Client: The target is a Panacea domain-containing protein from Micrococcaceae: MAHTDLSSKAANLAQLIFDKLSGAAPLETIKLQKLMYYCQAWSWAIRNRGMFSDAVQAWKHGPVVASLYYEHRQLVVLPKEWEIGDAAAVPAADAELADAVLELYGGRSGWALRDLTHKEDPWVDAWAESNNGAKRGFEISTESMRDYYAKRLKK

The starting design is an 88-residue minibinder: MDEEFRKALEYLRDEVKEYLDEDPDDELARSILEKIDDALEGDPSIEELDDLIELLEKFIKRYPGEPSEAISSVLSIIYVAAMEEEER

Predicted structure:
């Protein structure tokens, strides 16, 4: 199985999300993954570029940043003292967009976010092309994310 | 079965039983309880876990807001187990 290193940009964004959400209750690991996905997807849709270079893969229970997975492997919730990156190093423009993503999605459970991704073309199409997961680690393309979420922008 | 998962199922079972005390004729809740009891009897298959997920998702959709901690815990454990299988 191929293992790619977690980029500093993905680690720093994950840390920012954790720092913003983990206070009142522990942050679910699956919720972190879906929020990372939505940050990347909306960045492509709005700005035609991502927040990180790490691939997003279609897994059975939704999109996963596979490189990040190894930082929370086997954990259901993140511990209260979790440090994998530098939240302050997230560029201001990325942090602003991440805040908007968190406002839209951050109040939802990991279940709700996972369920939502299962109804959206980027995961649905990648999952189908993977022959329902037979091709493990199948990538969700940046074009799929950009095209789908750009159509959902309201003007 | 992993001890964490067994504890989560037992916690959810207690919650579903309390719900059925209030509404004994709820067929969905009874189906959930039956699936939990089956899983607790030993080594649920992937199909049995998928069936439980489907019932829990239907139950959650009845109510506004987020699912209970008991339901969330069971779902999260099943999702993490699936991710571990896919990573390998």
């Amino acid at each position: 199985m191929a293992h790619t290193d977690l980029s500093s940009k993905a680690a720093n964004l994950a840390q920012l999300i954790f720092d913003k959400l983990s206070g009142a209750a522990p942050l679910e690991t699956i919720k972190l993954q879906k929020l990372m996905y939505y940050c990347q997807a909306w960045s492509w849709a709005i700005r035609n570029r991502g927040m990180f270079s790490d691939a997003v893969q279609a897994w059975k229970h939704g999109p996963v940043v596979a490189s990040l997975y190894y930082e929370h492997r086997q954990l259901v919730v993140l511990p209260k003292e979790w440090e994998i990156g530098d939240a302050a190093a997230v560029p201001a423009a990325d942090a602003e967009l991440a805040d908007a993503v968190l406002e839209l999605y951050g109040g939802r459970s990991g279940w709700a976010l996972r369920d939502l991704t299962h109804k959206e073309d980027p995961w649905v199409d990648a999952w189908a092309e993977s022959n329902n997961g037979a091709k493990r680690g199948f990538e969700i393309s940046t074009e799929s994310m950009r095209d789908y979420y750009a159509k959902r922008l309201k003007k | 079965m992993d001890e964490e998962f067994r504890k989560a199922l037992e916690y959810l079972r207690d919650e579903v039983k309390e719900y059925l005390d209030e509404d004994p004729d709820d067929e969905l809740a009874r189906s959930i309880l039956e699936k939990i009891d089956d899983a607790l009897e030993g080594d649920p298959s992937i199909e049995e876990l998928d069936d439980l997920i489907e019932l829990l998702e239907k139950f959650i959709k009845r109510y506004p807001g987020e699912p209970s901690e008991a339901i969330s815990s069971v779902l999260s454990i099943i999702y993490v187990a699936a991710m571990e299988e896919e990573e390998r």

How does it sit?

Consultant: All structures and binding outcomes here are computed predictions, with no experiment behind them. The binder's fourth helix runs along the target, with Y79 against target I30, H61 and W111, and M83 against target W59, V64 and Y69. Binder E57, I60 and L75 also lean on target W111. Salt bridges join binder D50, E57 and E87 to target K60, R114 and R73, respectively.

Client: Does the first trial, E57P+M83A, retain less affinity than the starting design?

Consultant: Yes, it is predicted to retain less, and no reliable pose emerges. Proline in the third helix cannot keep E57's salt bridge to target R114 and may distort the backbone. Alanine lacks M83's reach toward target W59, V64 and Y69. Either could be responsible.

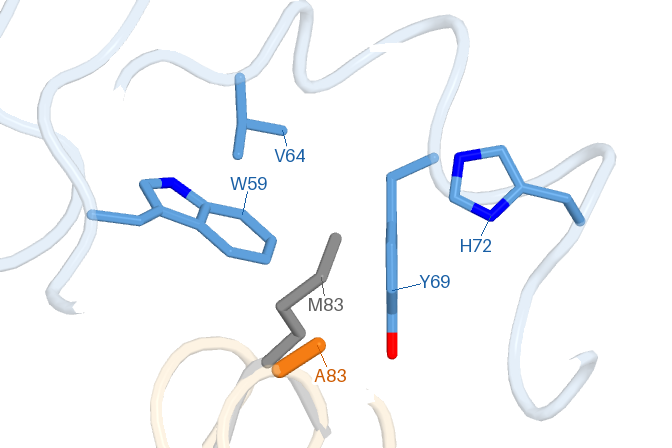
M83A beside target W59, V64, Y69 and H72, with the old side chain gray, the new one orange and target residues blue. In every panel, a dashed line is a polar contact in that particular model; the text counts only contacts that most of the models share.

Client: What is the expected binding outcome of E66Y?

Consultant: Probably diminished binding. From a binder loop, E66 hydrogen-bonds to both the side chain and backbone of target S109. The variant's placement is uncertain, but a bulky ring plausibly cannot reproduce those bonds.

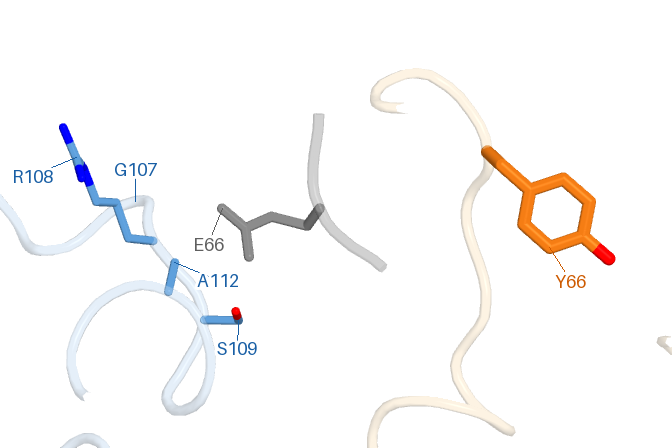
E66Y laid onto the earlier pose, near target R108 and S109.

Client: In which direction does A82I push binding?

Consultant: Downward, by prediction. A82, in the fourth helix, only grazes target H61. A larger, branched side chain may crowd that spot, though there is no dependable pose to confirm it.

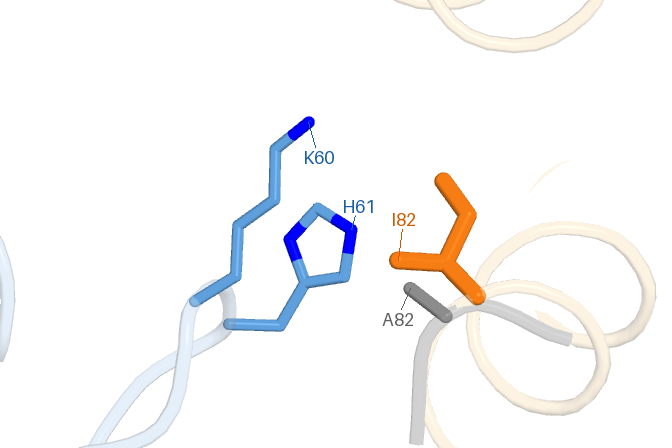
A82I beside target K60 and H61.

Client: Would you rate E66Q+E85D as positive, negative or null for affinity?

Consultant: Negative, most likely, with the docking unresolved. Glutamine removes the charge from the group bonding to target S109. E85, in the fourth helix, bonds to target R136 through its backbone, which aspartate could also do, although it suits helices less well. Their effects cannot be separated.

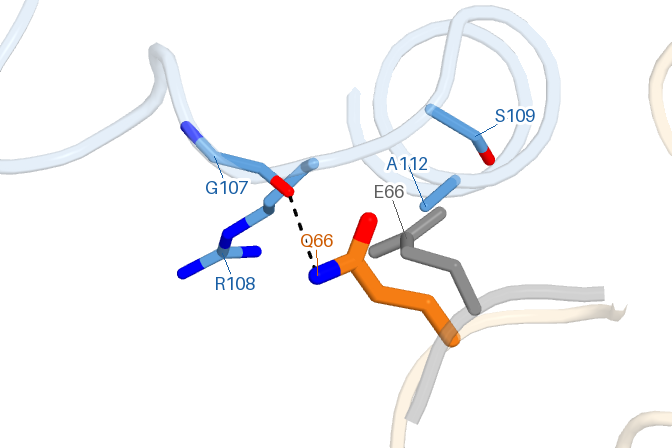
E66Q near target R108 and S109.

Client: Will the target be bound less tightly after D50R+E84D?

Consultant: Yes, less tightly in the prediction, which settles on no clear pose. Arginine puts a positive charge where D50, in the third helix, pairs with target K60. Aspartate shortens E84, which rests on target Q74 from the fourth helix. Both might contribute.

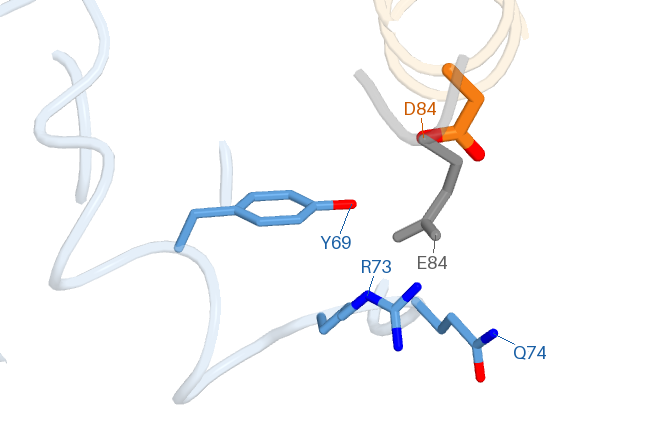
E84D laid onto the earlier pose, near target Y69, R73 and Q74.

Client: Could D50K alone boost binding?

Consultant: No, it likely reduces binding. The model cannot place this variant with confidence, but swapping a salt bridge to target K60 for two facing positive charges is a reasonable explanation.

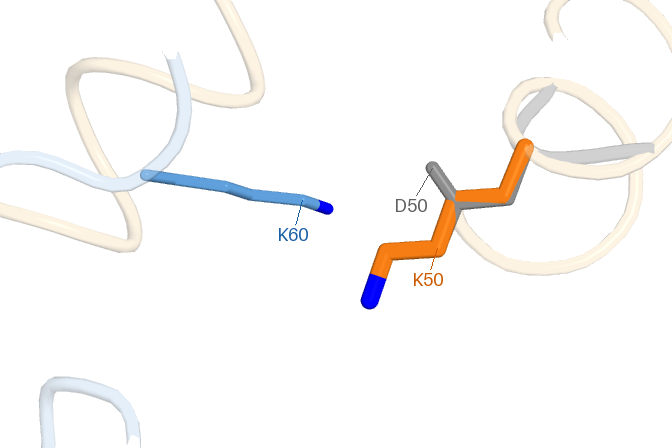
D50K laid onto the earlier pose, near target K60.

Client: Does E66R+E86P retain less affinity than the best design so far?

Consultant: Yes, it is predicted to hold less, without a trustworthy pose. Arginine reverses the charge beside target S109. E86 lies against target W59 and K60 and hydrogen-bonds to K60's backbone and, through its own backbone, to target R136. Proline could disrupt both these contacts and the fourth helix. The starting design remains the reference.

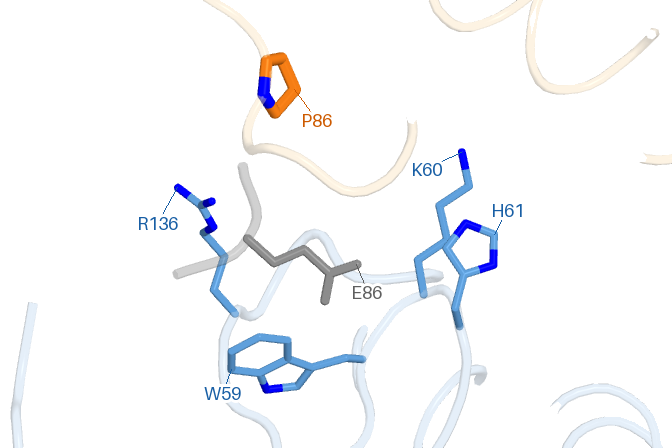
E86P laid onto the earlier pose, near target W59, K60, H61 and R136.

Client: What binding outcome do you expect from E87A+R88Q?

Consultant: Probably greatly improved binding. At the end of the fourth helix, A87 gives up the salt bridge to target R73, still nestles against target Y69 and Y70, and gains a backbone hydrogen bond to Y70. The terminal R88 only brushes target M1 and R136, whereas Q88 makes a backbone hydrogen bond to R136. Removing a positive charge near that arginine may help the tail settle, but neither edit is isolated. Both carry forward into the best design so far.

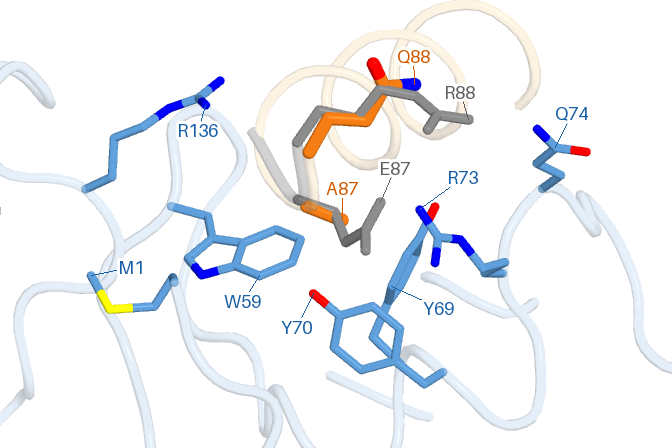
E87A+R88Q among target Y69, Y70, R73 and R136.

Client: Which way does Y79F push binding?

Consultant: Upward, in the prediction, so F79 is kept. Both rings sit against target I30, H61, W111 and R114. The only listed change elsewhere brings binder E57 near the like-charged target D115, so the contacts don't explain the gain. Perhaps tyrosine's hydroxyl is costly to bury without a good hydrogen-bond partner.

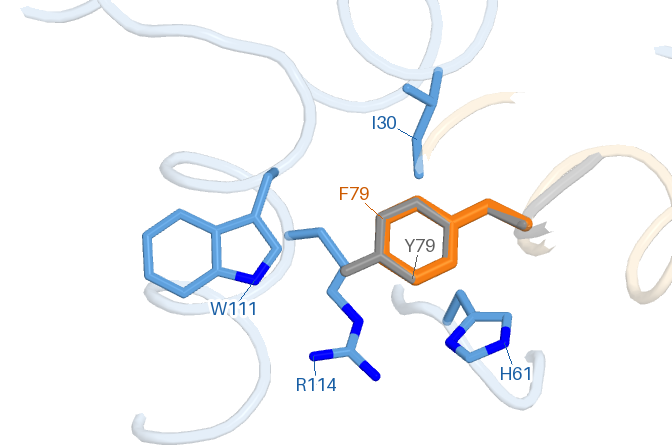
Y79F among target I30, H61, W111 and R114.

Client: Is D50N positive, negative or null for affinity?

Consultant: Negative, most likely. The salt bridge to target K60 dwindles to a glancing touch, and binder E57 moving away from target D115 does not make up for it. Asparagine has nearly aspartate's shape, which suggests the charge matters.

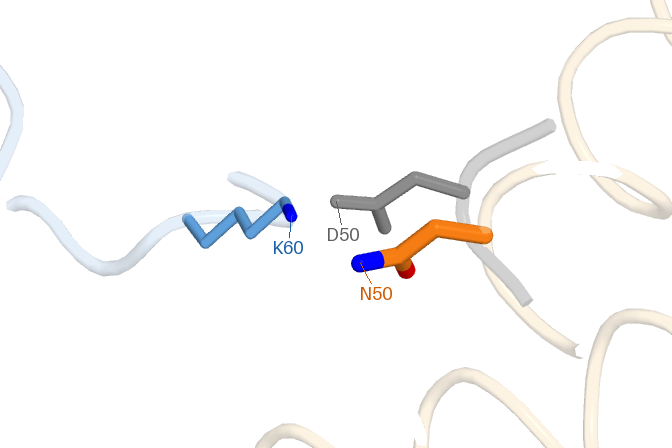
D50N beside target K60.

Client: Will the target be held less tightly after E84P?

Consultant: Yes, far less tightly by prediction, with no credible pose. In the best design so far, E84 bonds to target Y69 through side chain and backbone, forms a salt bridge with target R73 and touches target Q74. Proline removes the carboxylate and probably kinks the fourth helix too.

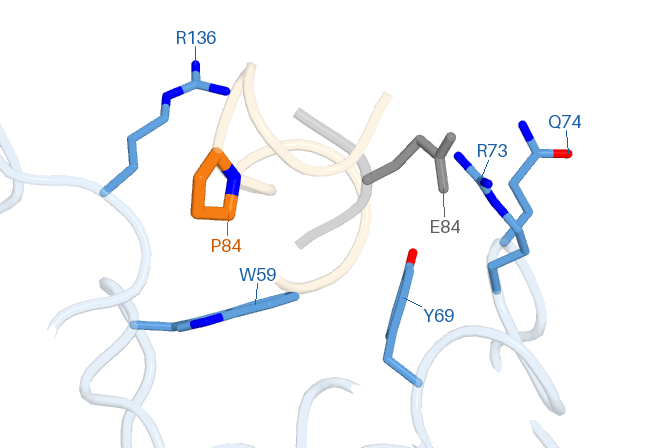
E84P laid onto the earlier pose, near target Y69, R73 and Q74.

Client: Could D50N+E57D boost binding?

Consultant: No, binding likely stays about level, and neither edit is kept. N50 touches target K60 without a salt bridge. D57 keeps the bridge to target R114, stays near target D115, and replaces packing on target W111 with a hydrogen bond to it. Since D50N alone fares worse, D57 seems to compensate, possibly through that bond.

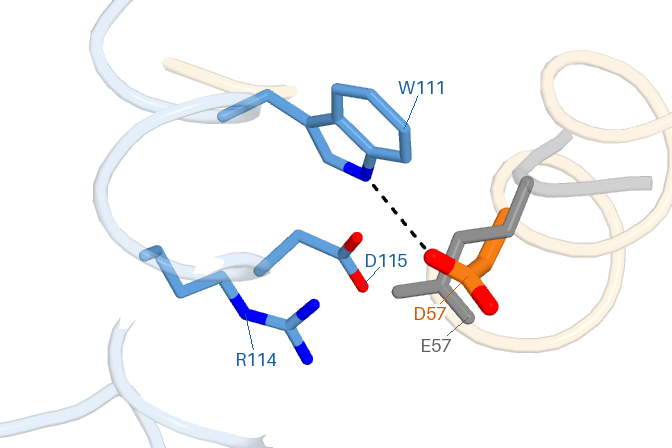
E57D beside target W111, R114 and D115.

Client: Does E57I retain less affinity than the best design so far?

Consultant: Yes, it is predicted to retain less. Isoleucine still rests on target W111 and sheds the charge clash with target D115, but loses the bridge to target R114. Binder K61 also loses touch with W111, and binder E66 loses its bonds to target S109. A branched, nonpolar side chain here may unsettle its neighbours.

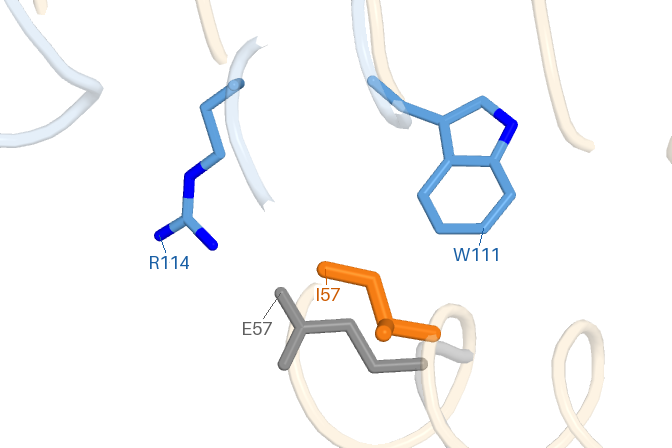
E57I beside target W111 and R114.

Client: What is the expected binding outcome of E4D?

Consultant: Probably unchanged binding, so E4 stays. It sits in the first helix and just skims target V76, while D4 makes no consistent contact. There seems little to lose there.

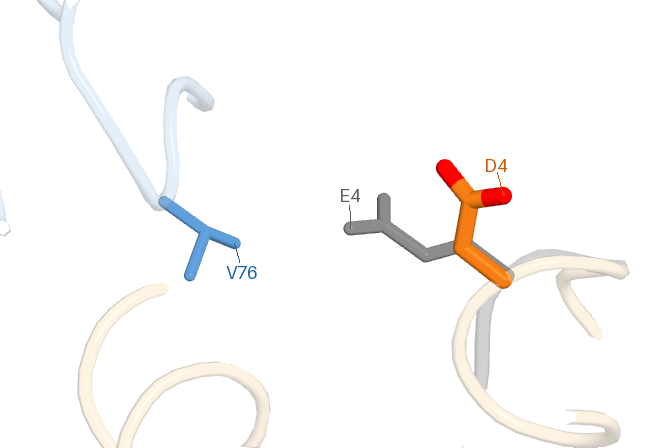
E4D near target V76.

Client: In which direction does L75D move binding?

Consultant: Sharply downward, by prediction, leaving no convincing pose. Binder L75 presses on target W111 from the fourth helix. Aspartate would put a charge against that large aromatic surface, probably paying heavily to shed its water.

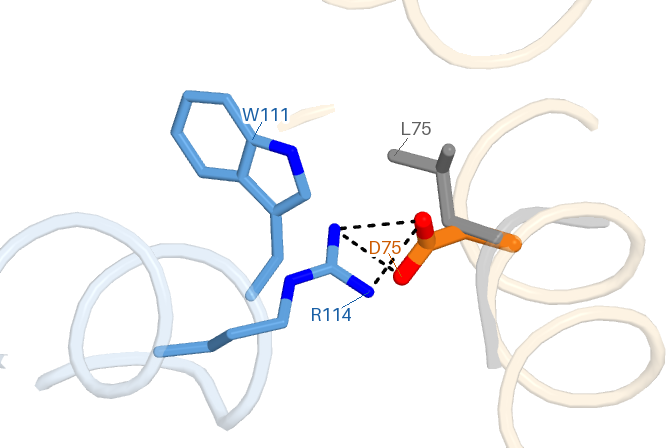
L75D near target W111 and R114.

Client: How would you rate I60L+L75F for affinity?

Consultant: Negative, most likely. Both new side chains still contact target W111, as the old ones do, but binder K61 loses its contact with that ring and moves away from the like-charged target K119. Shape may matter as well as hydrophobicity, though neither edit can be singled out.

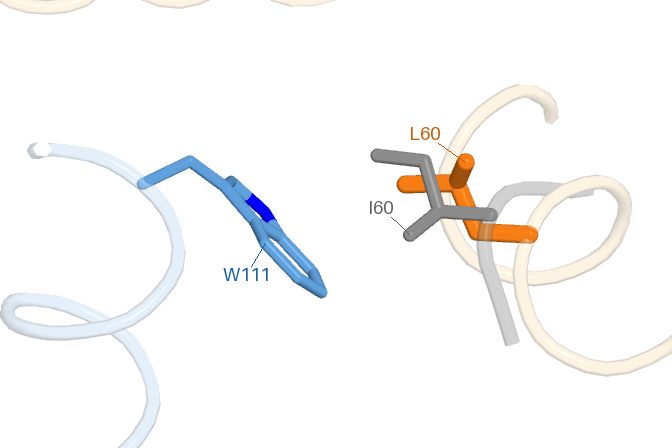
I60L beside target W111.

Client: Will the target be bound less tightly after E57S+S72D?

Consultant: No, it is predicted to be bound more tightly, and both edits are kept. S57 loses the bridge to target R114 and the clash with target D115, and hydrogen-bonds to target W111 while still touching it. In the fourth helix, S72 has no lasting contact, whereas D72 comes near target E28, a like charge that hardly explains a gain. Meanwhile, binder E66 gains a salt bridge to target R108, and binder P67 settles on target S109. The W111 bond echoes D57's, but the credit belongs to the pair.

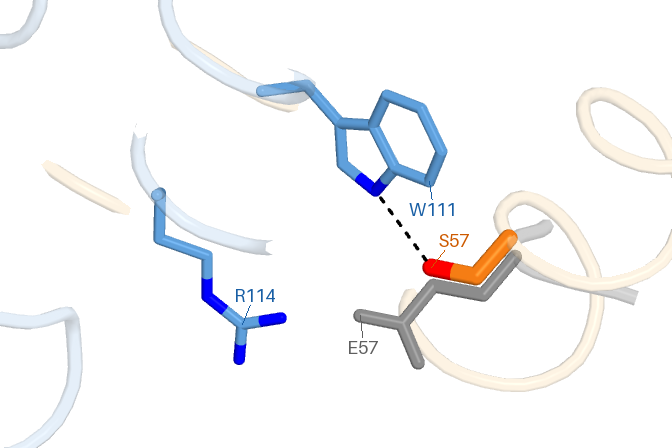
E57S beside target W111 and R114.

Client: Which design is best overall, and what does this target want?

Consultant: The best carries E57S+S72D+Y79F+E87A+R88Q. Its predicted binding is far better than the start's, and its modelled interface is confident.

Final sequence: MDEEFRKALEYLRDEVKEYLDEDPDDELARSILEKIDDALEGDPSIEELDDLIELLSKFIKRYPGEPSEAIDSVLSIIFVAAMEEEAQ

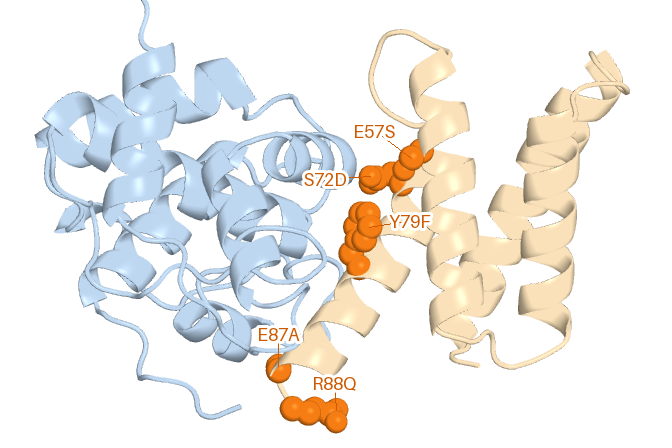
The final complex, with the target pale blue, the binder pale orange and side chains changed from the start as orange spheres.

The predictions favor a snug hydrophobic group around target W111, made of binder I60, L75 and F79, with phenylalanine preferred to tyrosine at 79. Binder M83 covers target W59 and Y69, though it is never changed alone. At binder position 57, a short polar side chain that bonds to W111 looks suitable, and the bridge to target R114 appears dispensable.

They also favor acidic binder residues at the edges: D50 for target K60, E66 for target R108 and S109, and E84 for target Y69 and R73. At the tail, binder E86 holds target K60's backbone, and A87 with Q88 is the preferred pair, making backbone bonds to target Y70 and R136.

On the binder, the predictions argue against proline in the contacting helices, a negative charge at 75, a neutral or positive residue at 50, tyrosine at 66, and isoleucine at 57 or 82.